Student: How does a nanobody grip a site that mixes aromatic rings, exposed strand backbone and many polar side chains? The target is the epsilon subunit of ATP synthase F1 from Mycoplasmatota.

Target sequence: MLTKNTTHLKITVPNGIFYEGDVEIVTLKTPSGYIGIQKGRSPLFSSIEIGVLTIGHSTDDNHIKCYIGGGLVYVEKDKVNIITDDIINIDNIDISRAQKDKENIEMVLSNNKDTIDILKLETKLKKTLYRIQSYNLYKKQ

Starting nanobody: QVQLQESGGGLVQAGGSLRLSCAASGSISSIYQMTWYRQAPGKQREWVATMYSNGRTEYASSVEGRFTLSRDNAKNTVYLQMNSLKPEDTAVYYCNLWNRGRQYWGQGTQVTVSS

Folding the sequences together gives this model.
Amino acid sequence: MLTKNTTHLKITVPNGIFYEGDVEIVTLKTPSGYIGIQKGRSPLFSSIEIGVLTIGHSTDDNHIKCYIGGGLVYVEKDKVNIITDDIINIDNIDISRAQKDKENIEMVLSNNKDTIDILKLETKLKKTLYRIQSYNLYKKQ
Amino acid sequence: QVQLQESGGGLVQAGGSLRLSCAASGSISSIYQMTWYRQAPGKQREWVATMYSNGRTEYASSVEGRFTLSRDNAKNTVYLQMNSLKPEDTAVYYCNLWNRGRQYWGQGTQVTVSS
């Protein structure tokens, strides 16, 4: 059942739907900074910056926070479409694995002075660091 | 208002099976997502499995192949079938529901796997 002050959010990942539902607000980072998308927002097409995606109002104890490592957002009348290959509910982050991934990437970068993939590895490190940071800042016990 | 009730926990020998239930009641949209988490004593809560609104499932690597999600939409209930249980599966299991952009938590059900 749809509520009257909602927009339909659909977050799509390579293996299907990450989240779909009617929401009061979704907040995410664009090149211009964090924006909140609510019912009636003007059409928008933008890239998504590495950051935190929030579903629900931040003052609501029941809000949902996800790490998002990039993607595209397309806003149309009462619909918000997000396409990303890098999103995870912060509560689902395996912090021990994320810390180990960070260490492995740092070791590869220090040892591979001539690698063609150095920019790819640096991007992966930025995402891993932000994932760890987001977990430490927003994890729920 | 949404309320969640877990059930089906208990004591089982290693190699055994249990089936957990998470029943949702209250004002629920037919579009919802349900996740199981577990927390062992002295450890952080960890993700176990998610059933997405379209029925797609995902599992943590530690349980994949042993645990299976299923859903009864008429009862707003998601089930976690846990097979080939190991002592390291011992934990309180919590269900979590995302509905209309909000999340809700159950009270938890204890699963104890003896060797």

Tutor: It has to cover greasy surface while replacing the hydrogen bonds that polar groups make with water. All structures and binding effects here are computed, not measured. Numbering runs sequentially along each chain, without an antibody scheme.

Student: Mutation positions refer to the binder, and the best design so far is the baseline. What is predicted for Q to S at position 103, in CDR3?

Tutor: Improvement. Serine keeps the backbone hydrogen bonds to target N62 and the packing against I64, but gives up glutamine's bond to the H63 backbone. Binder R102 trades a hydrogen bond to target N62 for a salt bridge with E24. A smaller side chain may let the loop settle better. This becomes the baseline.

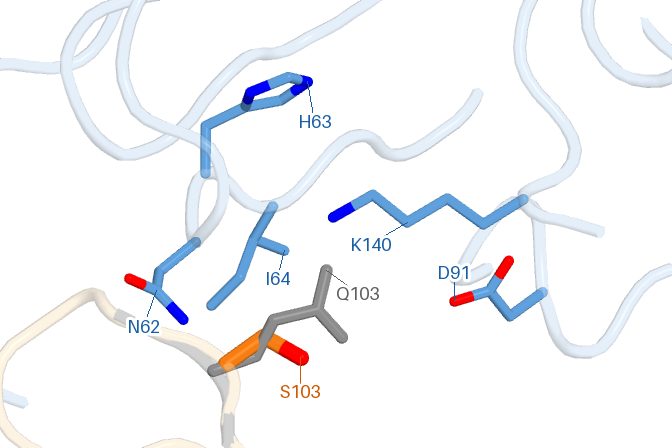
Q to S at position 103 near target N62, H63 and I64, with the old side chain gray, the new orange and the target blue. Here and below, any dashes link polar atoms that lie close in one sampled model; the text goes by what most predictions agree on, which may be fewer bonds.

Student: Which way does predicted affinity move with R to N at position 56, in CDR2?

Tutor: Downward. Arginine hydrogen bonds to target N15 and the backbone of N15 and I17. Asparagine only grazes N15, probably for lack of reach.

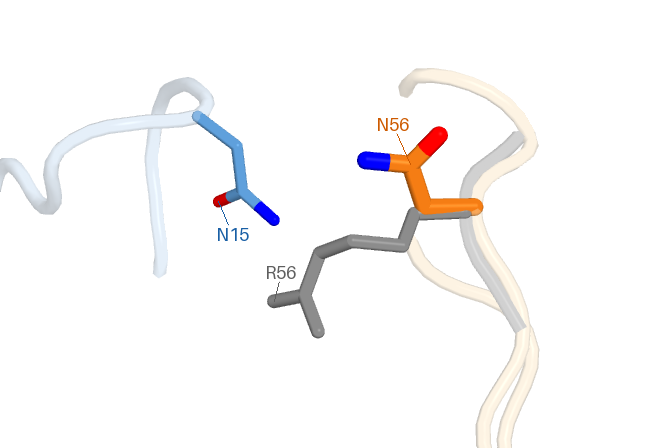
R to N at position 56 beside target N15, with the old binder overlaid on the new pose.

Student: Summarise the modelled effect of S to N at position 103.

Tutor: Reduced binding. Asparagine bonds to the target's H63 backbone, as glutamine did, but loses the packing on I64. Both amides trail serine, suggesting that this bond matters less than a compact fit.

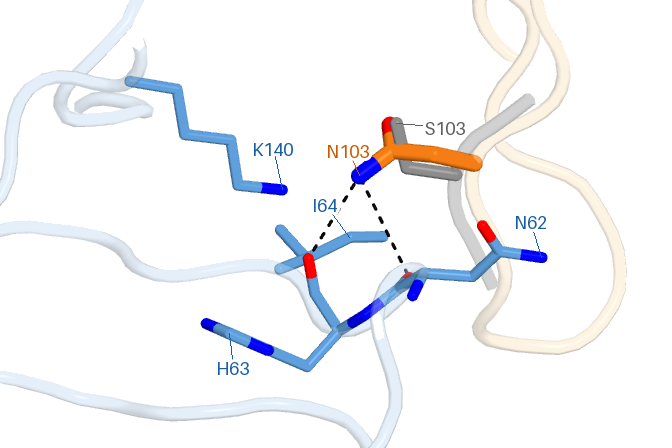
S to N at position 103 near target N62, H63 and I64.

Student: A verdict on the prediction on N to G at position 99, in CDR3?

Tutor: Decline. Asparagine only brushes target Y19, and glycine makes no lasting contact. The pose shifts, however, costing binder Y37 its bond to target N89 and binder R56 its bonds to N15. The effect may work through loop shape.

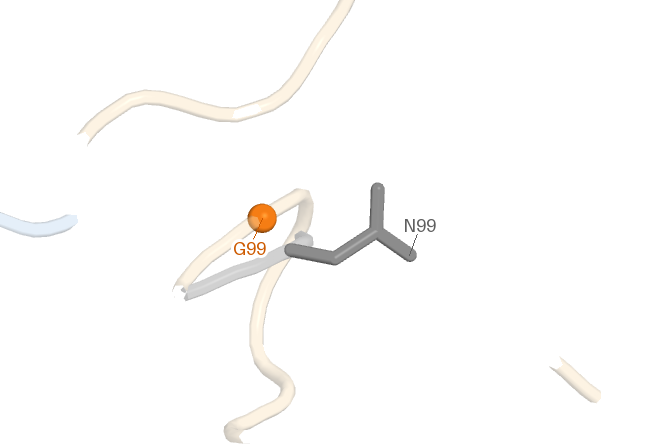
N to G at position 99, with the old binder overlaid on the new pose and no target residue close enough to draw.

Student: Where does computed affinity go with E to D at position 58, in CDR2, plus R to N at position 100, in CDR3?

Tutor: Downward. The shorter aspartate loses glutamate's hydrogen bond to target N15, while position 100 stays marginal, near target Y19 and D22. Either mutation could be responsible.

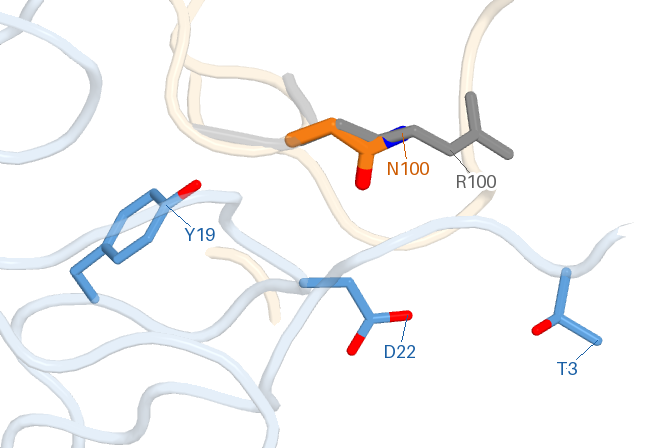
R to N at position 100 near target T3, Y19 and D22.

Student: How would you sum up W to F at position 98, in CDR3?

Tutor: Greatly reduced predicted binding, with no reliable pose. Tryptophan lies against target F18, Y19, I64 and N89. Phenylalanine is also aromatic, but is probably too small to span that patch.

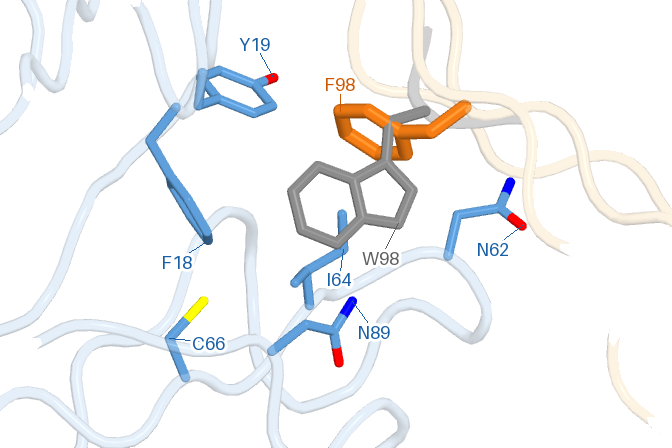
W to F at position 98 among target F18, Y19, I64 and N89.

Student: What about R to N at both positions 56 and 100?

Tutor: Decline, and a steep one in the prediction. No trustworthy pose emerges, so the new contacts are unknown. This is worse than the position 56 mutation alone, hinting that binder R100 contributes something its faint contacts do not show.

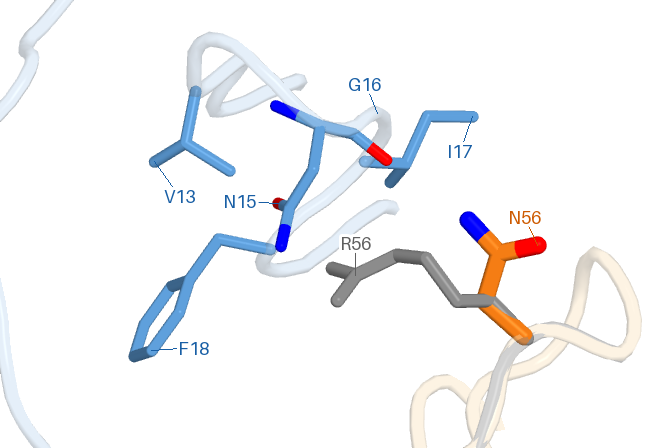
R to N at position 56 near target N15 and I17, with the variant overlaid on the earlier pose.

Student: Which direction for S to R at position 53, in CDR2?

Tutor: Predicted affinity falls. Serine sits at the fringe of target I17 and E20, and arginine forms no stable contact, even with that acid nearby. Binder I31 also loses its packing on E20, and binder R56 its bond to the I17 backbone. The added bulk may disturb its neighbours.

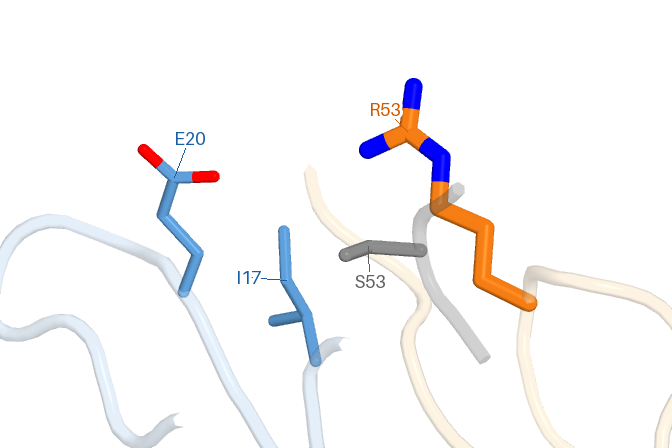
S to R at position 53 near target I17 and E20.

Student: Summarise N to G at position 99 together with R to N at position 100.

Tutor: Essentially unaltered binding, as modelled. Neither new residue holds the target. In a shifted pose, binder R56 loses its bonds to target N15, while binder Q33 reaches the F18 backbone and W47 meets D94. Gains may offset losses, but the baseline stays.

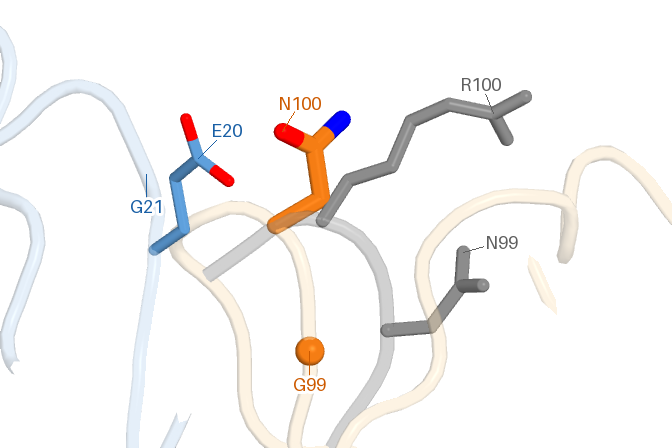
N to G at position 99 and R to N at position 100 near target E20 and G21, with the old binder overlaid on the new pose.

Student: A verdict on Q to N at position 33, in CDR1, with N to G at position 99?

Tutor: Improvement, by prediction. Glutamine only skimmed target F18 and Y19, whereas asparagine hydrogen bonds to the F18 backbone. Glycine remains peripheral. The pose shifts, adding bonds from binder T50 to target N92 and binder N54 to the N15 backbone, though others are lost, including binder E58's to N15. Since glycine alone fared worse, asparagine appears to make the difference in this pairing. Both mutations enter the baseline.

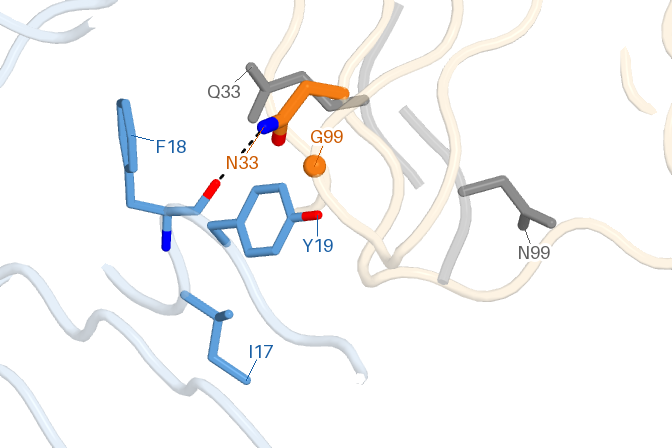
Q to N at position 33 and N to G at position 99 near target F18 and Y19, with the old binder overlaid on the new pose.

Student: Which way does predicted affinity move with E to D at position 58 on this baseline?

Tutor: Nowhere; it stays about level. Glutamate now has no steady partner, and aspartate scarcely reaches target R97, so little seems to be at stake. The baseline keeps glutamate.

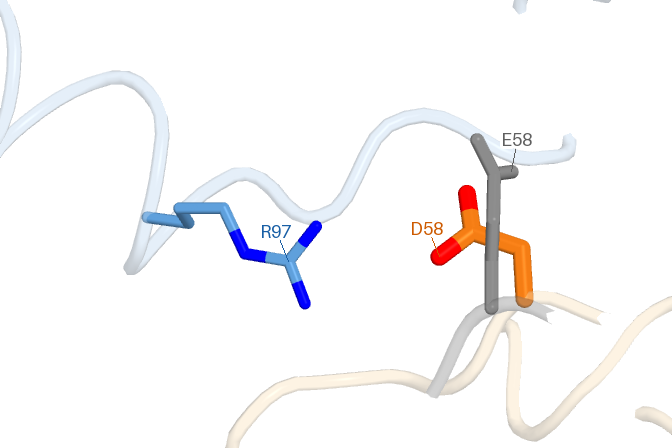
E to D at position 58 near target R97.

Student: Summarise I to N at position 31, in CDR1, plus R to E at position 100.

Tutor: Much weaker predicted binding, without a dependable pose. Isoleucine rested against target E20, and arginine lay close to Y19 and E20. Losing nonpolar contact could hurt, as could placing an acid near E20, but this design cannot separate the two.

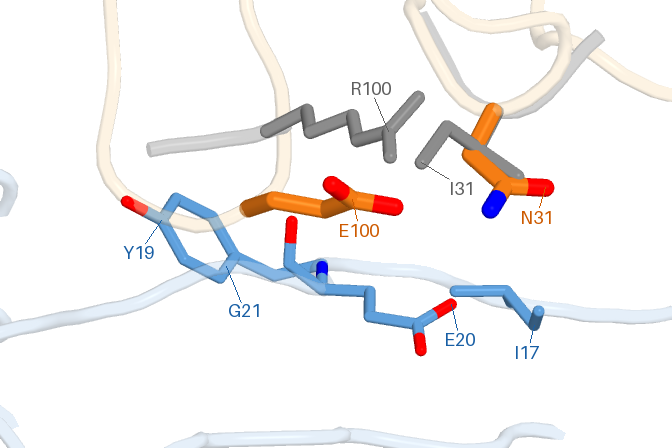
I to N at position 31 and R to E at position 100 near target Y19 and E20, with the variant overlaid on the earlier pose.

Student: A verdict on N to W at position 33 with N to T at position 54, in CDR2?

Tutor: Decline, predicted to be severe, and the pose is uncertain. The asparagines bonded to the target backbone at F18 and N15 respectively. Tryptophan may crowd the strand and threonine may fall short, though neither is tested alone.

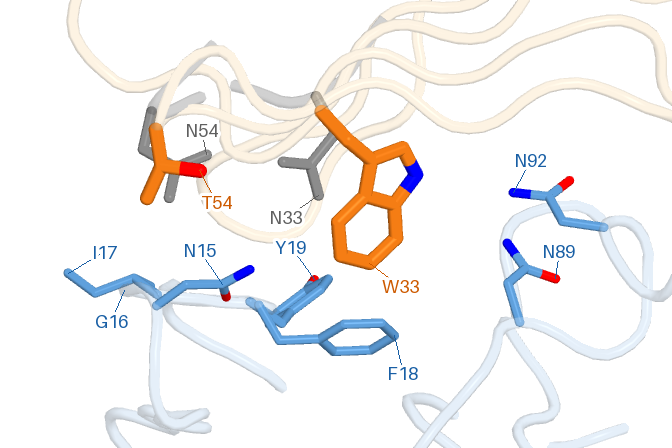
N to W at position 33 and N to T at position 54 near target N15 and F18, with the variant overlaid on the earlier pose.

Student: Where does computed affinity go with G to V at position 101, in CDR3?

Tutor: Downward. The backbone bond to target Y19 survives, and valine adds packing against D22, so the contacts alone do not explain it. Perhaps the loop needs glycine's flexibility, or the acid is better left in water.

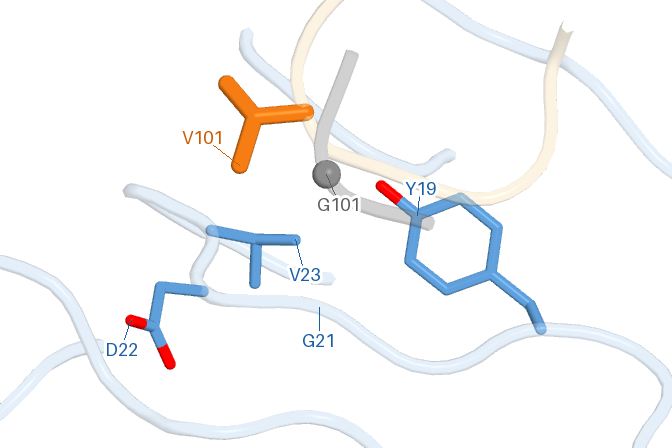
G to V at position 101 near target Y19 and D22.

Student: Sum up N to Q at position 54.

Tutor: Enhanced binding is predicted. The hydrogen bond moves from the target's N15 backbone to that of I17, and glutamine also packs against I17. Its extra methylene plausibly supplies both reach and nonpolar contact. This becomes the baseline.

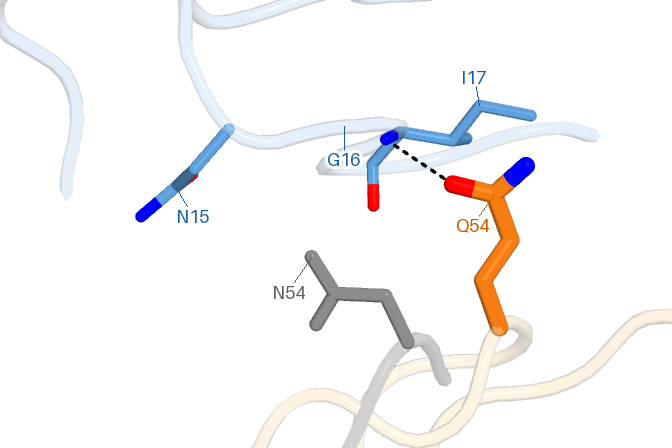
N to Q at position 54 beside target N15, G16 and I17.

Student: What is predicted for N to F at position 33?

Tutor: Decline, a large one, with no convincing pose. Phenylalanine cannot replace asparagine's hydrogen bond to the target's F18 backbone. As the tryptophan design hinted, this spot seems to prefer a small polar group despite the rings nearby.

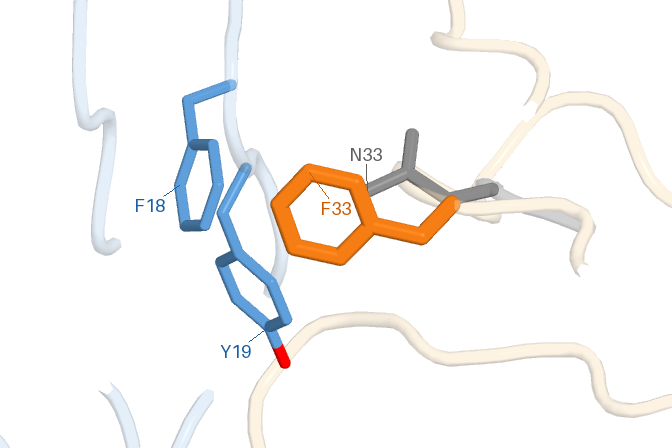
N to F at position 33 near target F18 and Y19, with the variant overlaid on the earlier pose.

Student: Which design comes out best overall?

Tutor: The one with Q to N at position 33, N to Q at 54, N to G at 99 and Q to S at 103. It is predicted to bind far better than the start, with a confidently modelled interface.

Final nanobody: QVQLQESGGGLVQAGGSLRLSCAASGSISSIYNMTWYRQAPGKQREWVATMYSQGRTEYASSVEGRFTLSRDNAKNTVYLQMNSLKPEDTAVYYCNLWGRGRSYWGQGTQVTVSS

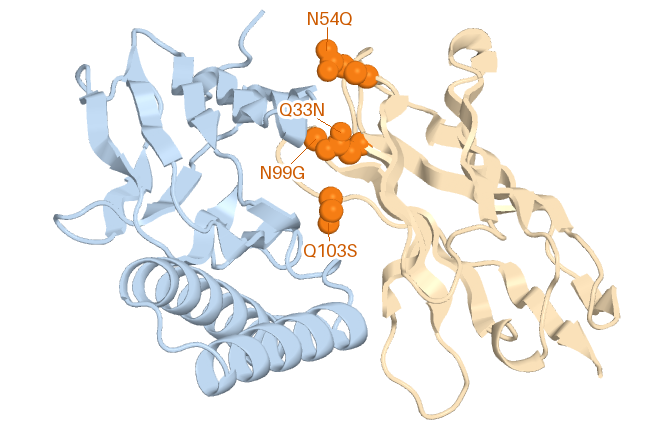
The whole final complex, with the target pale blue, the binder pale orange and the side chains that differ from the start as orange spheres.

Student: So what does this target want from a binder?

Tutor: The predictions favor a large aromatic, binder W98, over target F18, Y19, I64 and N89. Around it they favor polar groups of the right length: binder N33 and Q54 for the target backbone at F18 and I17, and binder R56 for N15. Binder G101 and S103 do best small, bonding through their backbones to target Y19 and N62. Binder I31 and Y52 add packing, and the framework meets target N92, D94 and R97, though no design isolates those contributions.

They argue against shrinking binder positions 98 or 56, putting an aromatic at 33, arginine at 53 or valine at 101, and pairing a polar 31 with an acidic 100.